A proline sits in a loop of the target, a BadM/Rrf2 family transcriptional regulator from Bacteroidota, just ahead of a helix that begins with tyrosine, lysine and phenylalanine. The binder is a helical miniprotein of 92 residues.

Target sequence: MLSRKAKYAIKALLYIYDHHDQVPISVKEISEAKKIPYKFLESIMNILKQNRIIKSHRGPKGGYSFVMDPKDITVVTIVRMMDGPIALTTCTSENFYEKCEECIDEDTCRVRKIFLDLRAQMIPVLERSIIEL

Starting binder: SSSSLKQQFLQEMEDFLEDFKELIRQNDDDDDDDDDDDFARAFQAALDAARAGDAAAFRQALAQNDDDDGAADFFNEILGDGAFEVFLALLS

This is the structural model for those sequences.
Amino acid sequence: MLSRKAKYAIKALLYIYDHHDQVPISVKEISEAKKIPYKFLESIMNILKQNRIIKSHRGPKGGYSFVMDPKDITVVTIVRMMDGPIALTTCTSENFYEKCEECIDEDTCRVRKIFLDLRAQMIPVLERSIIEL
Amino acid sequence: SSSSLKQQFLQEMEDFLEDFKELIRQNDDDDDDDDDDDFARAFQAALDAARAGDAAAFRQALAQNDDDDGAADFFNEILGDGAFEVFLALLS
Repeated sequence: MLSRKAKYAIKALLYIYDHHDQVPISVKEISEAKKIPYKFLESIMNILKQNRIIKSHRGPKGGYSFVMDPKDITVVTIVRMMDGPIALTTCTSENFYEKCEECIDEDTCRVRKIFLDLRAQMIPVLERSIIEL
Repeated sequence: SSSSLKQQFLQEMEDFLEDFKELIRQNDDDDDDDDDDDFARAFQAALDAARAGDAAAFRQALAQNDDDDGAADFFNEILGDGAFEVFLALLS
């Protein structure tokens, strides 16, 4: 499931993309249009700026615009930036691998493999650009 | 039940505040730390007032962020239009 952070980040970036003729776009405008709490969105925009997705512009007509080409911004990039590595279970692949090497039960290894296969199928879908949604 | 709805709303407030605190920790070079801390403190006060059923304290805590649309947007995003008024009624 997408986190609140990742959902808001994608909503904000798509808003800027959809209104590219009006850039730079202010945090207040995005917050009001997408119903994202202002302080929460402000913090998200700072993370996106630090990671060079967007840049800020100062002044009364200030706001944000893209640094990275929106076509190159993938869903998986934003999810990893906001939530860290993609995982379907509480165990990391290294932790599960260690448990599987210690595992006497073949069924446990088969269950872990199912979740790794699901993750492997999810990654290509998430590698779509945010603008292809 | 109204008691179950109140508990769900309190949990959403608590989750939101925890998410926000994590976000401000991720922004360790933010020059606006005082404003972020003031918002988090005011939101915590609102959460505490809501747990106590104190609608007056709840309103006052949210009013301390008069230059911030954050609390109103929280209600609109999480619960939809009119949710703030429903929640105030649940505090009574």

Every structure here is computed, and every verdict on binding is inferred from those structures without any measurement. Mutations are always in the binder, and each variant is compared with the reference, the best design so far. The first reference is the starting binder, which the modelling cannot place reliably on the target.

What is your best estimate of whether Asp15Glu + Glu22Asp + Leu23Arg + Asp73Glu strengthens, weakens or preserves binding?

Prediction: Weakens, by this estimate. Three mutations only change the length of an acidic side chain, while Leu23Arg puts a charge in place of a hydrocarbon on helix 1. Neither design has a reliable pose, so contacts cannot explain the drop.

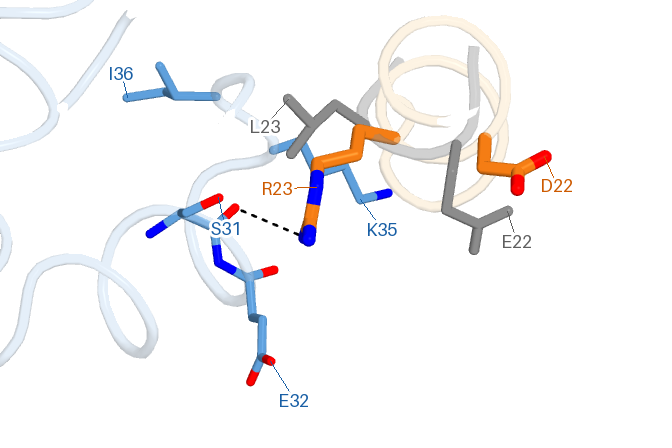
Leu23Arg and Glu22Asp near target Ser31, Glu32, Lys35 and Ile36, with the old binder overlaid on the new pose; old side chains are gray, new ones orange and target residues blue. These views use one predicted model apiece and draw its polar contacts as dashes; some don't hold up in repeat predictions, and the text doesn't count them.

Would you classify binding after Glu12Ala + Asp15Gly + Asp73Glu + Glu77Gln as increased, decreased or unchanged?

Prediction: Decreased. Helix 1 loses two acids and gains a glycine, which tends to loosen helices, while helix 4 loses one acid and lengthens another. The pose stays uncertain, and no single mutation can be blamed.

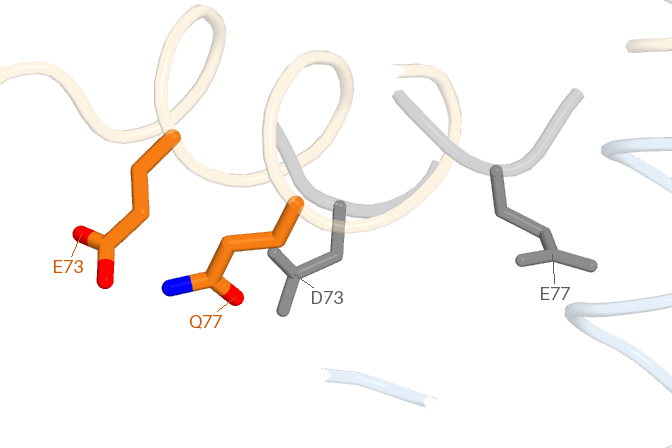
Glu77Gln and Asp73Glu, with the old binder overlaid on the new pose and no target residue near enough to draw.

Does Asp69Gln raise binding?

Prediction: It doesn't; binding is about flat. A neutral amide replaces an acid in the loop before helix 4, and the binder still finds no definite place on the target.

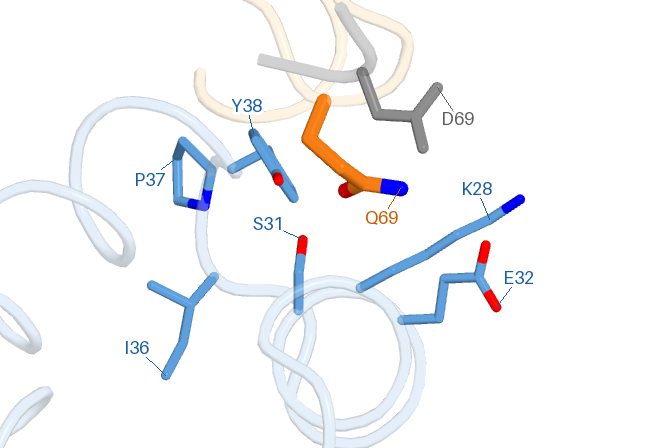
Asp69Gln with target Lys28, Ser31, Glu32, Ile36, Pro37 and Tyr38.

Could Glu77Val give the binder a tighter hold on the target?

Prediction: No, a looser hold. A small, branched hydrophobic side chain replaces an acid on helix 4. Valine suits a helix less well than glutamate, which may matter, but there are no trustworthy contacts to consult.

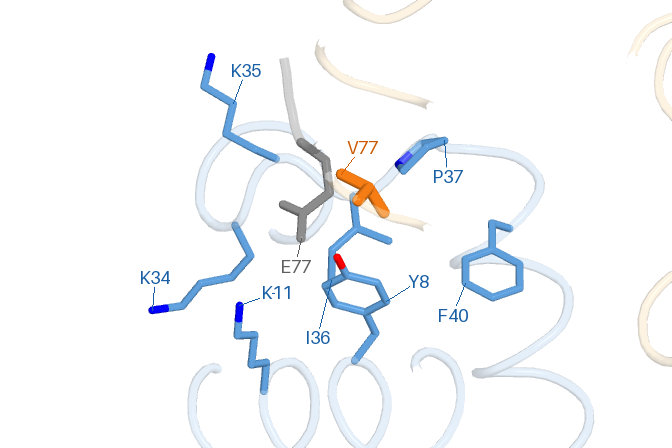
Glu77Val with target Tyr8, Lys11, Lys35, Ile36, Pro37 and Phe40.

By your best estimate, does Glu22Lys + Asp30Asn + Phe39Met + Asp69Tyr strengthen, weaken or preserve binding?

Prediction: Weakens, by this estimate. The variant reverses a charge on helix 1, neutralizes two loop acids and removes an aromatic ring from helix 2. With the pose unresolved, the cause stays open.

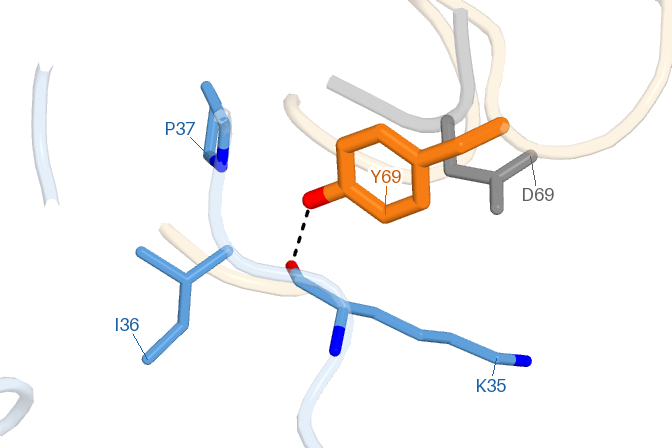
Asp69Tyr near target Lys35, Ile36 and Pro37, with the old binder overlaid on the new pose.

Is binding increased, decreased or unchanged by Asp15Glu + Glu22Arg + Asp36Asn + Glu77Gln?

Prediction: Decreased. Position 22 again turns positive, and acids on helices 2 and 4 become amides. No dependable interface emerges to account for the loss, and the starting binder remains the reference.

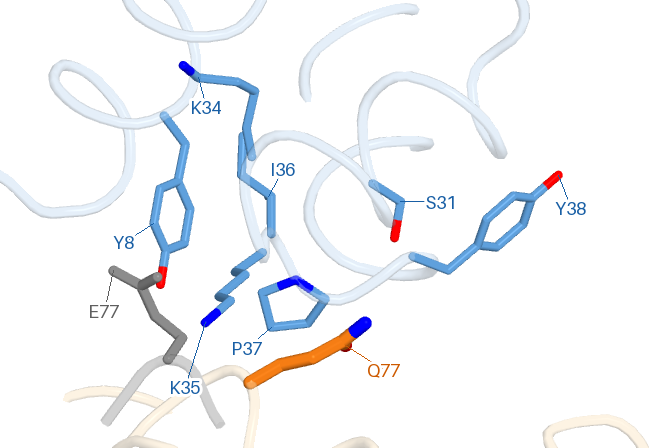
Glu77Gln with target Tyr8, Ser31, Lys35, Ile36, Pro37 and Tyr38.

Can you say whether Asp36Asn + Asp69Gln + Ala72Arg + Asn76Arg raises binding?

Prediction: It does, and a defined pose appears. On helix 2, Asn36 hydrogen-bonds to target Lys39, and on helix 4, Arg76 lies against target Lys35. Gln69 and Arg72 have no consistent partner.

The mutations together make a very acidic binder less negative, which may help it settle into one arrangement. None earns individual credit: Asp69Gln alone is neutral, and Asp36Asn also appears in a losing variant. All four are carried forward in the new reference.

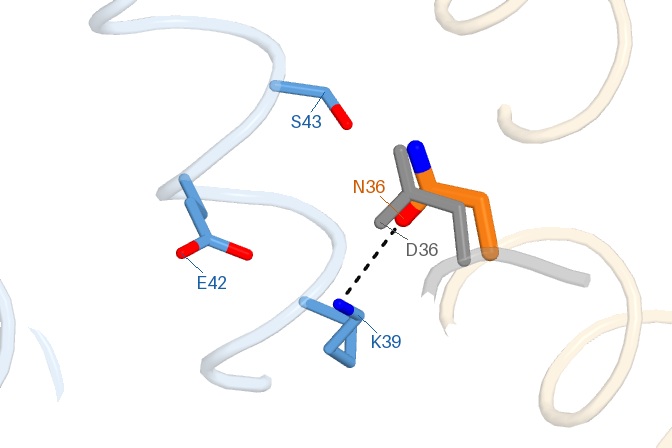
Asp36Asn with target Lys39, Glu42 and Ser43.

Could Glu12Pro tighten the binder's hold?

Prediction: No, a far looser hold. In the reference, Glu12 on helix 1 forms a salt bridge with target Arg4; with proline there, the reliable pose is gone. Proline removes the charge and also lacks the backbone NH that a helix uses for hydrogen bonding, so either effect could be responsible.

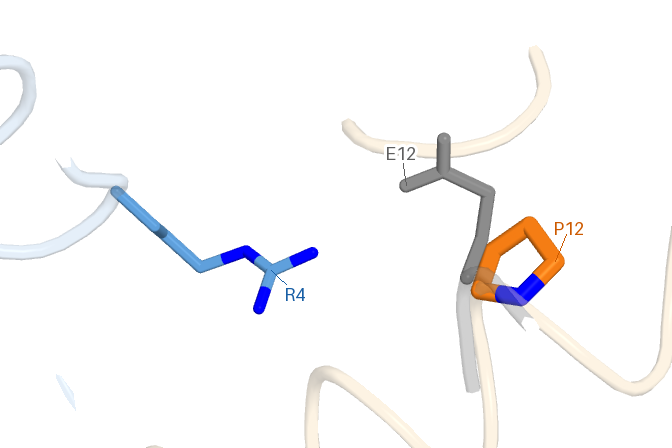
Glu12Pro with target Arg4.

Would you estimate that Glu12Lys + Asp15Trp + Phe16Tyr + Ile78Leu strengthens, weakens or preserves binding?

Prediction: Weakens greatly, by this estimate. All four reference residues lie near target Arg4. Glu12 pairs with its charge, Asp15 and Ile78 graze it, and Phe16 rests against it as well as target Pro37 and Phe40. The variant has no settled pose. Putting lysine opposite an arginine is a plausible cause, though the bulky tryptophan or the added hydroxyl could also interfere.

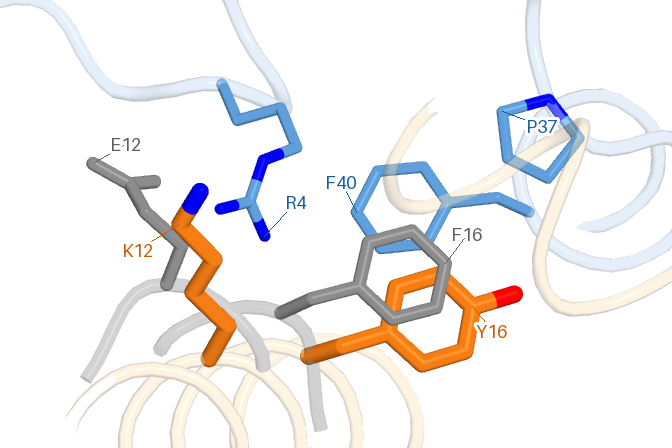
Phe16Tyr and Glu12Lys with target Arg4, Pro37 and Phe40.

How would you classify binding after Gln26Met + Asp32Asn + Phe74Tyr + Glu77Val: increased, decreased or unchanged?

Prediction: Increased, by a large margin. On helix 1, Gln26 touches target Ile47 and hydrogen-bonds to the backbone of target Met82. Met26 gives up that bond and packs against both hydrophobic residues. On helix 4, Glu77 contacts target Tyr8 and forms a salt bridge with target Lys11, whereas Val77 sits against target Lys35, Ile36 and Pro37. Tyr74 has less contact with that proline than Phe74 does, and Asn32, in a loop, brushes target Glu42 where the aspartate has no partner.

Elsewhere, Gln69 now rests on target Tyr38, Asp73 bonds to that tyrosine's backbone, and Asp15 gains a backbone hydrogen bond with target Arg4. Arg76 leaves target Lys35. Better hydrophobic matching at two patches may explain the gain, but Glu77Val alone loses in the starting binder, so any benefit from it seems to depend on context. This variant becomes the reference.

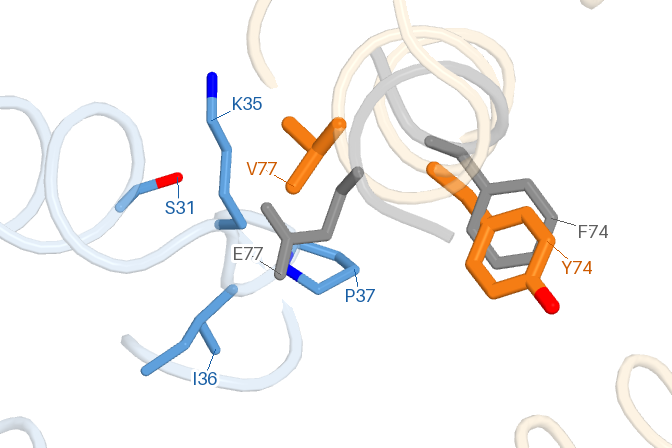
Glu77Val and Phe74Tyr near target Ser31, Lys35, Ile36 and Pro37, with the old binder overlaid on the new pose.

Does Asp73Gln raise binding?

Prediction: It does. Asp73, on helix 4, hydrogen-bonds to the backbone of target Tyr38. Gln73 keeps that bond, adds one to target Ser31 and packs against the tyrosine. Glutamine reaches farther and can both donate and accept hydrogen bonds, which probably lets it serve both partners.

Binder Leu23 also gains contact with target Ile47, and Tyr74 settles onto target Pro37. Asp15 loses its backbone bond with target Arg4, and Val77 leaves target Ile36. Gln73 is carried forward in the new reference.

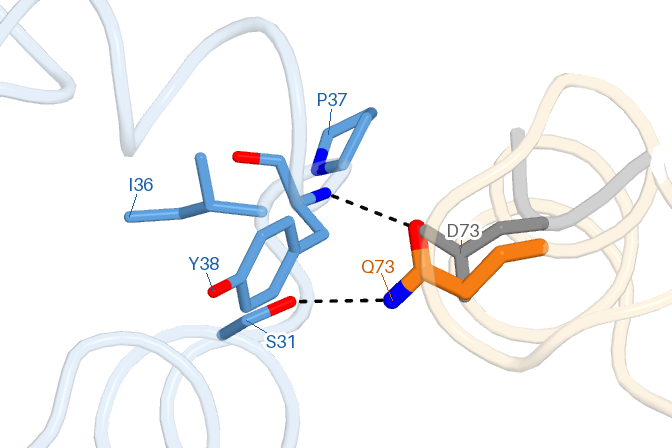
Asp73Gln with target Ser31, Ile36, Pro37 and Tyr38.

Could Glu12Gly + Phe16Tyr + Asp30Pro + Asp35Asn give a tighter hold?

Prediction: No, a much looser hold. Gly12 cannot make the salt bridge to target Arg4, and Tyr16 keeps target Pro37 and Phe40 but also lets go of the arginine. Pro30 drops a faint contact with target Asn46, and Leu23 slips off target Ile47.

There are gains too: Asn35 hydrogen-bonds to target Lys39, which Asp35 only skims, and Asn27 meets target Asn46. These apparently fall short of compensating. Every variant that replaces Glu12 fares worse, which suggests its acid matters, though none tests the charge alone.

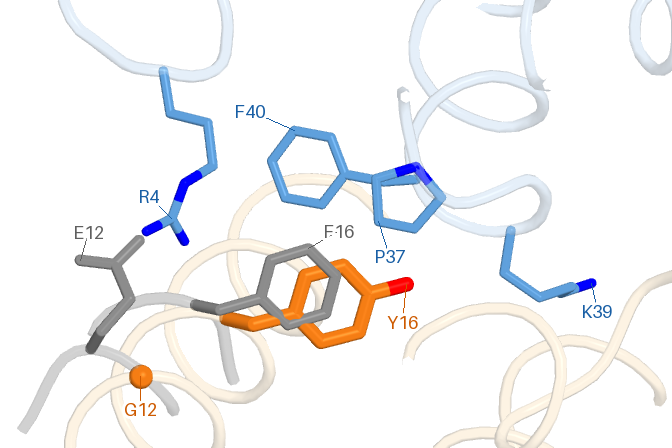
Phe16Tyr and Glu12Gly with target Arg4, Pro37, Lys39 and Phe40.

What is your best estimate for Met26Tyr: does it strengthen, weaken or preserve binding?

Prediction: Weakens, by this estimate. Met26 fits against target Ile47 and Met82, whereas Tyr26 loses the isoleucine and only grazes target Lys5 and Met82. Binder Asp19 picks up some packing against target Arg4. A flexible methionine probably adapts to this hydrophobic patch better than a rigid ring with a polar tip.

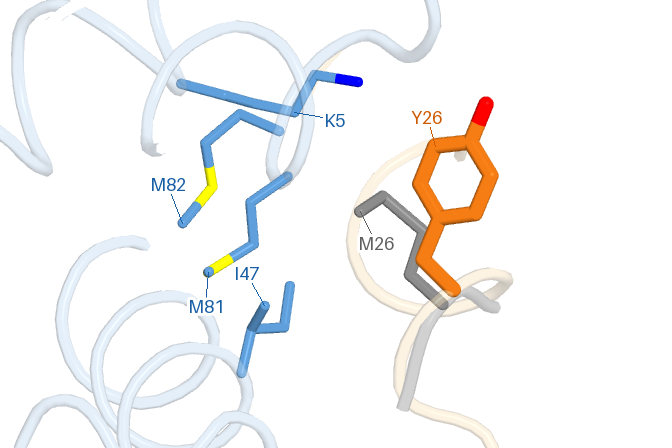
Met26Tyr with target Lys5, Ile47, Met81 and Met82.

Would you classify binding after Asp38Glu as increased, decreased or unchanged?

Prediction: Essentially unchanged. Neither acid at this helix 2 position has a lasting contact with the target, and the charge is the same, so the extra methylene has little to affect. The reference keeps Asp38.

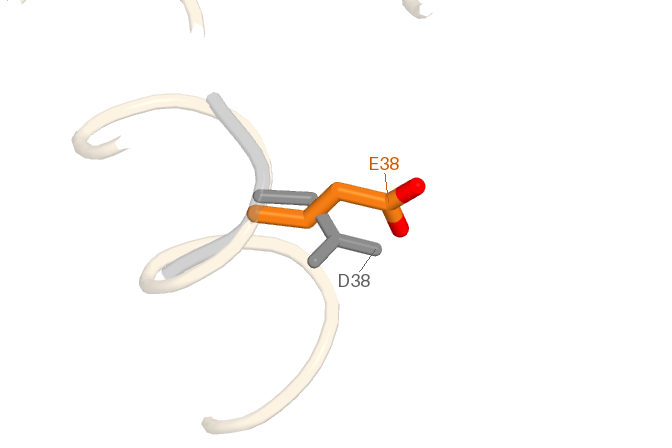
Asp38Glu, with no target residue near enough to draw.

Can you say whether Asp15Glu + Lys21Leu + Gln69Asn + Ile78Met raises binding?

Prediction: It doesn't; it lowers it sharply. In the reference, Gln69 rests on target Tyr38, Ile78 rests on target Pro37, Asp15 brushes target Arg4, and Lys21 has no steady partner. The variant cannot be placed with confidence. Shortening residue 69 or reshaping residue 78 could disturb the packing around the target's loop, but the four effects cannot be separated here.

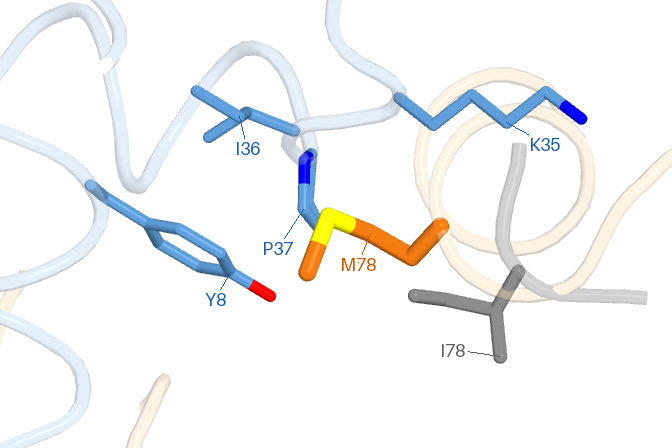
Ile78Met near target Tyr8, Lys35, Ile36 and Pro37, with the variant overlaid on the earlier design's pose.

Could Ile24Met give the binder a tighter hold?

Prediction: No, the hold stays similar. Ile24, on helix 1, makes only glancing contact with target Ser43, and Met24 makes none that persists. Neighboring Leu23 loses target Ile47 at no evident cost. This position at the rim seems to accept either hydrophobic side chain, and the reference stays as it is.

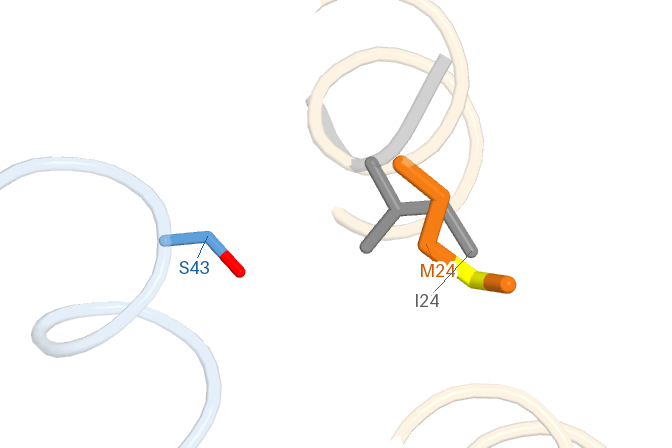
Ile24Met with target Ser43.

By your best estimate, does Lys21Leu strengthen, weaken or preserve binding?

Prediction: Weakens greatly, by this estimate. Neither lysine nor leucine at this helix 1 position is in steady contact with the target, so the contacts do not explain the result. The lysine may support the binder's own fold or charge balance. This mutation could also account for the loss in the earlier variant that contains it.

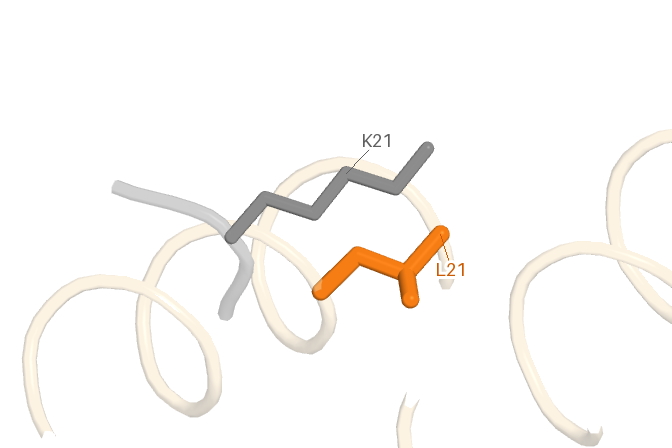
Lys21Leu, with the old binder overlaid on the new pose and no target residue near enough to draw.

The best design overall is the reference reached with Asp73Gln. It has a confidently modelled interface and is predicted to bind far better than the start. It carries Gln26Met + Asp32Asn + Asp36Asn + Asp69Gln + Ala72Arg + Asp73Gln + Phe74Tyr + Asn76Arg + Glu77Val.

Its sequence is: SSSSLKQQFLQEMEDFLEDFKELIRMNDDDDNDDDNDDFARAFQAALDAARAGDAAAFRQALAQNDDDQGARQYFRVILGDGAFEVFLALLS

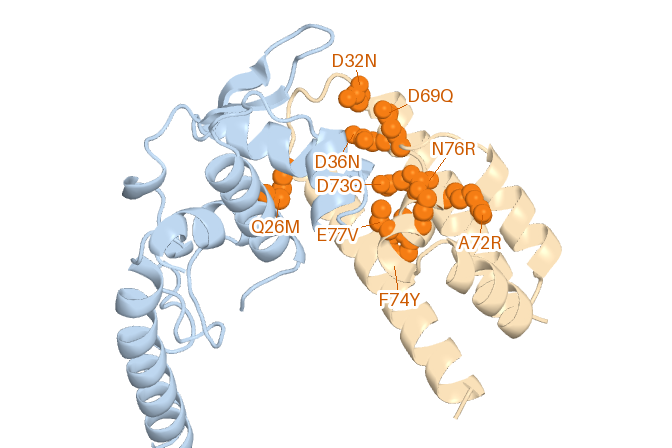
The whole final complex, with the target pale blue, the binder pale orange and the side chains that differ from the start as orange spheres.

What does this target want from a binder?

Along binder helix 1, the predictions favor a hydrophobic strip bordered by acids. Phe16, Phe20 and Leu23 gather around target Phe40, with Leu23 extending to target Ile44 and Ile47, and flexible Met26 covers target Ile47 and Met82. Glu12 and Asp19 pair with target Arg4, and Glu22 with target Lys5. Just past the helix, Asn27 hydrogen-bonds to target Gln50 and the backbone of target Ser43. On helix 2, Asn36 and Phe39 meet target Lys39.

On helix 4, the favored design surrounds target Pro37 with the aromatic and branched side chains of Tyr74, Val77 and Ile78. Gln69, in the preceding loop, lies against target Tyr38. The clearest single gain comes from a long, neutral amide at position 73, which links target Ser31 with the backbone of that tyrosine.

The predictions argue against proline or loss of the acid at position 12, tyrosine at 26, and leucine at 21, even though that position makes no steady target contact. Tyrosine at 16 and positive charges at 22 appear only in losing combinations, so they are suspect without being individually tested. Conservative swaps at positions 24 and 38 are predicted to make little difference.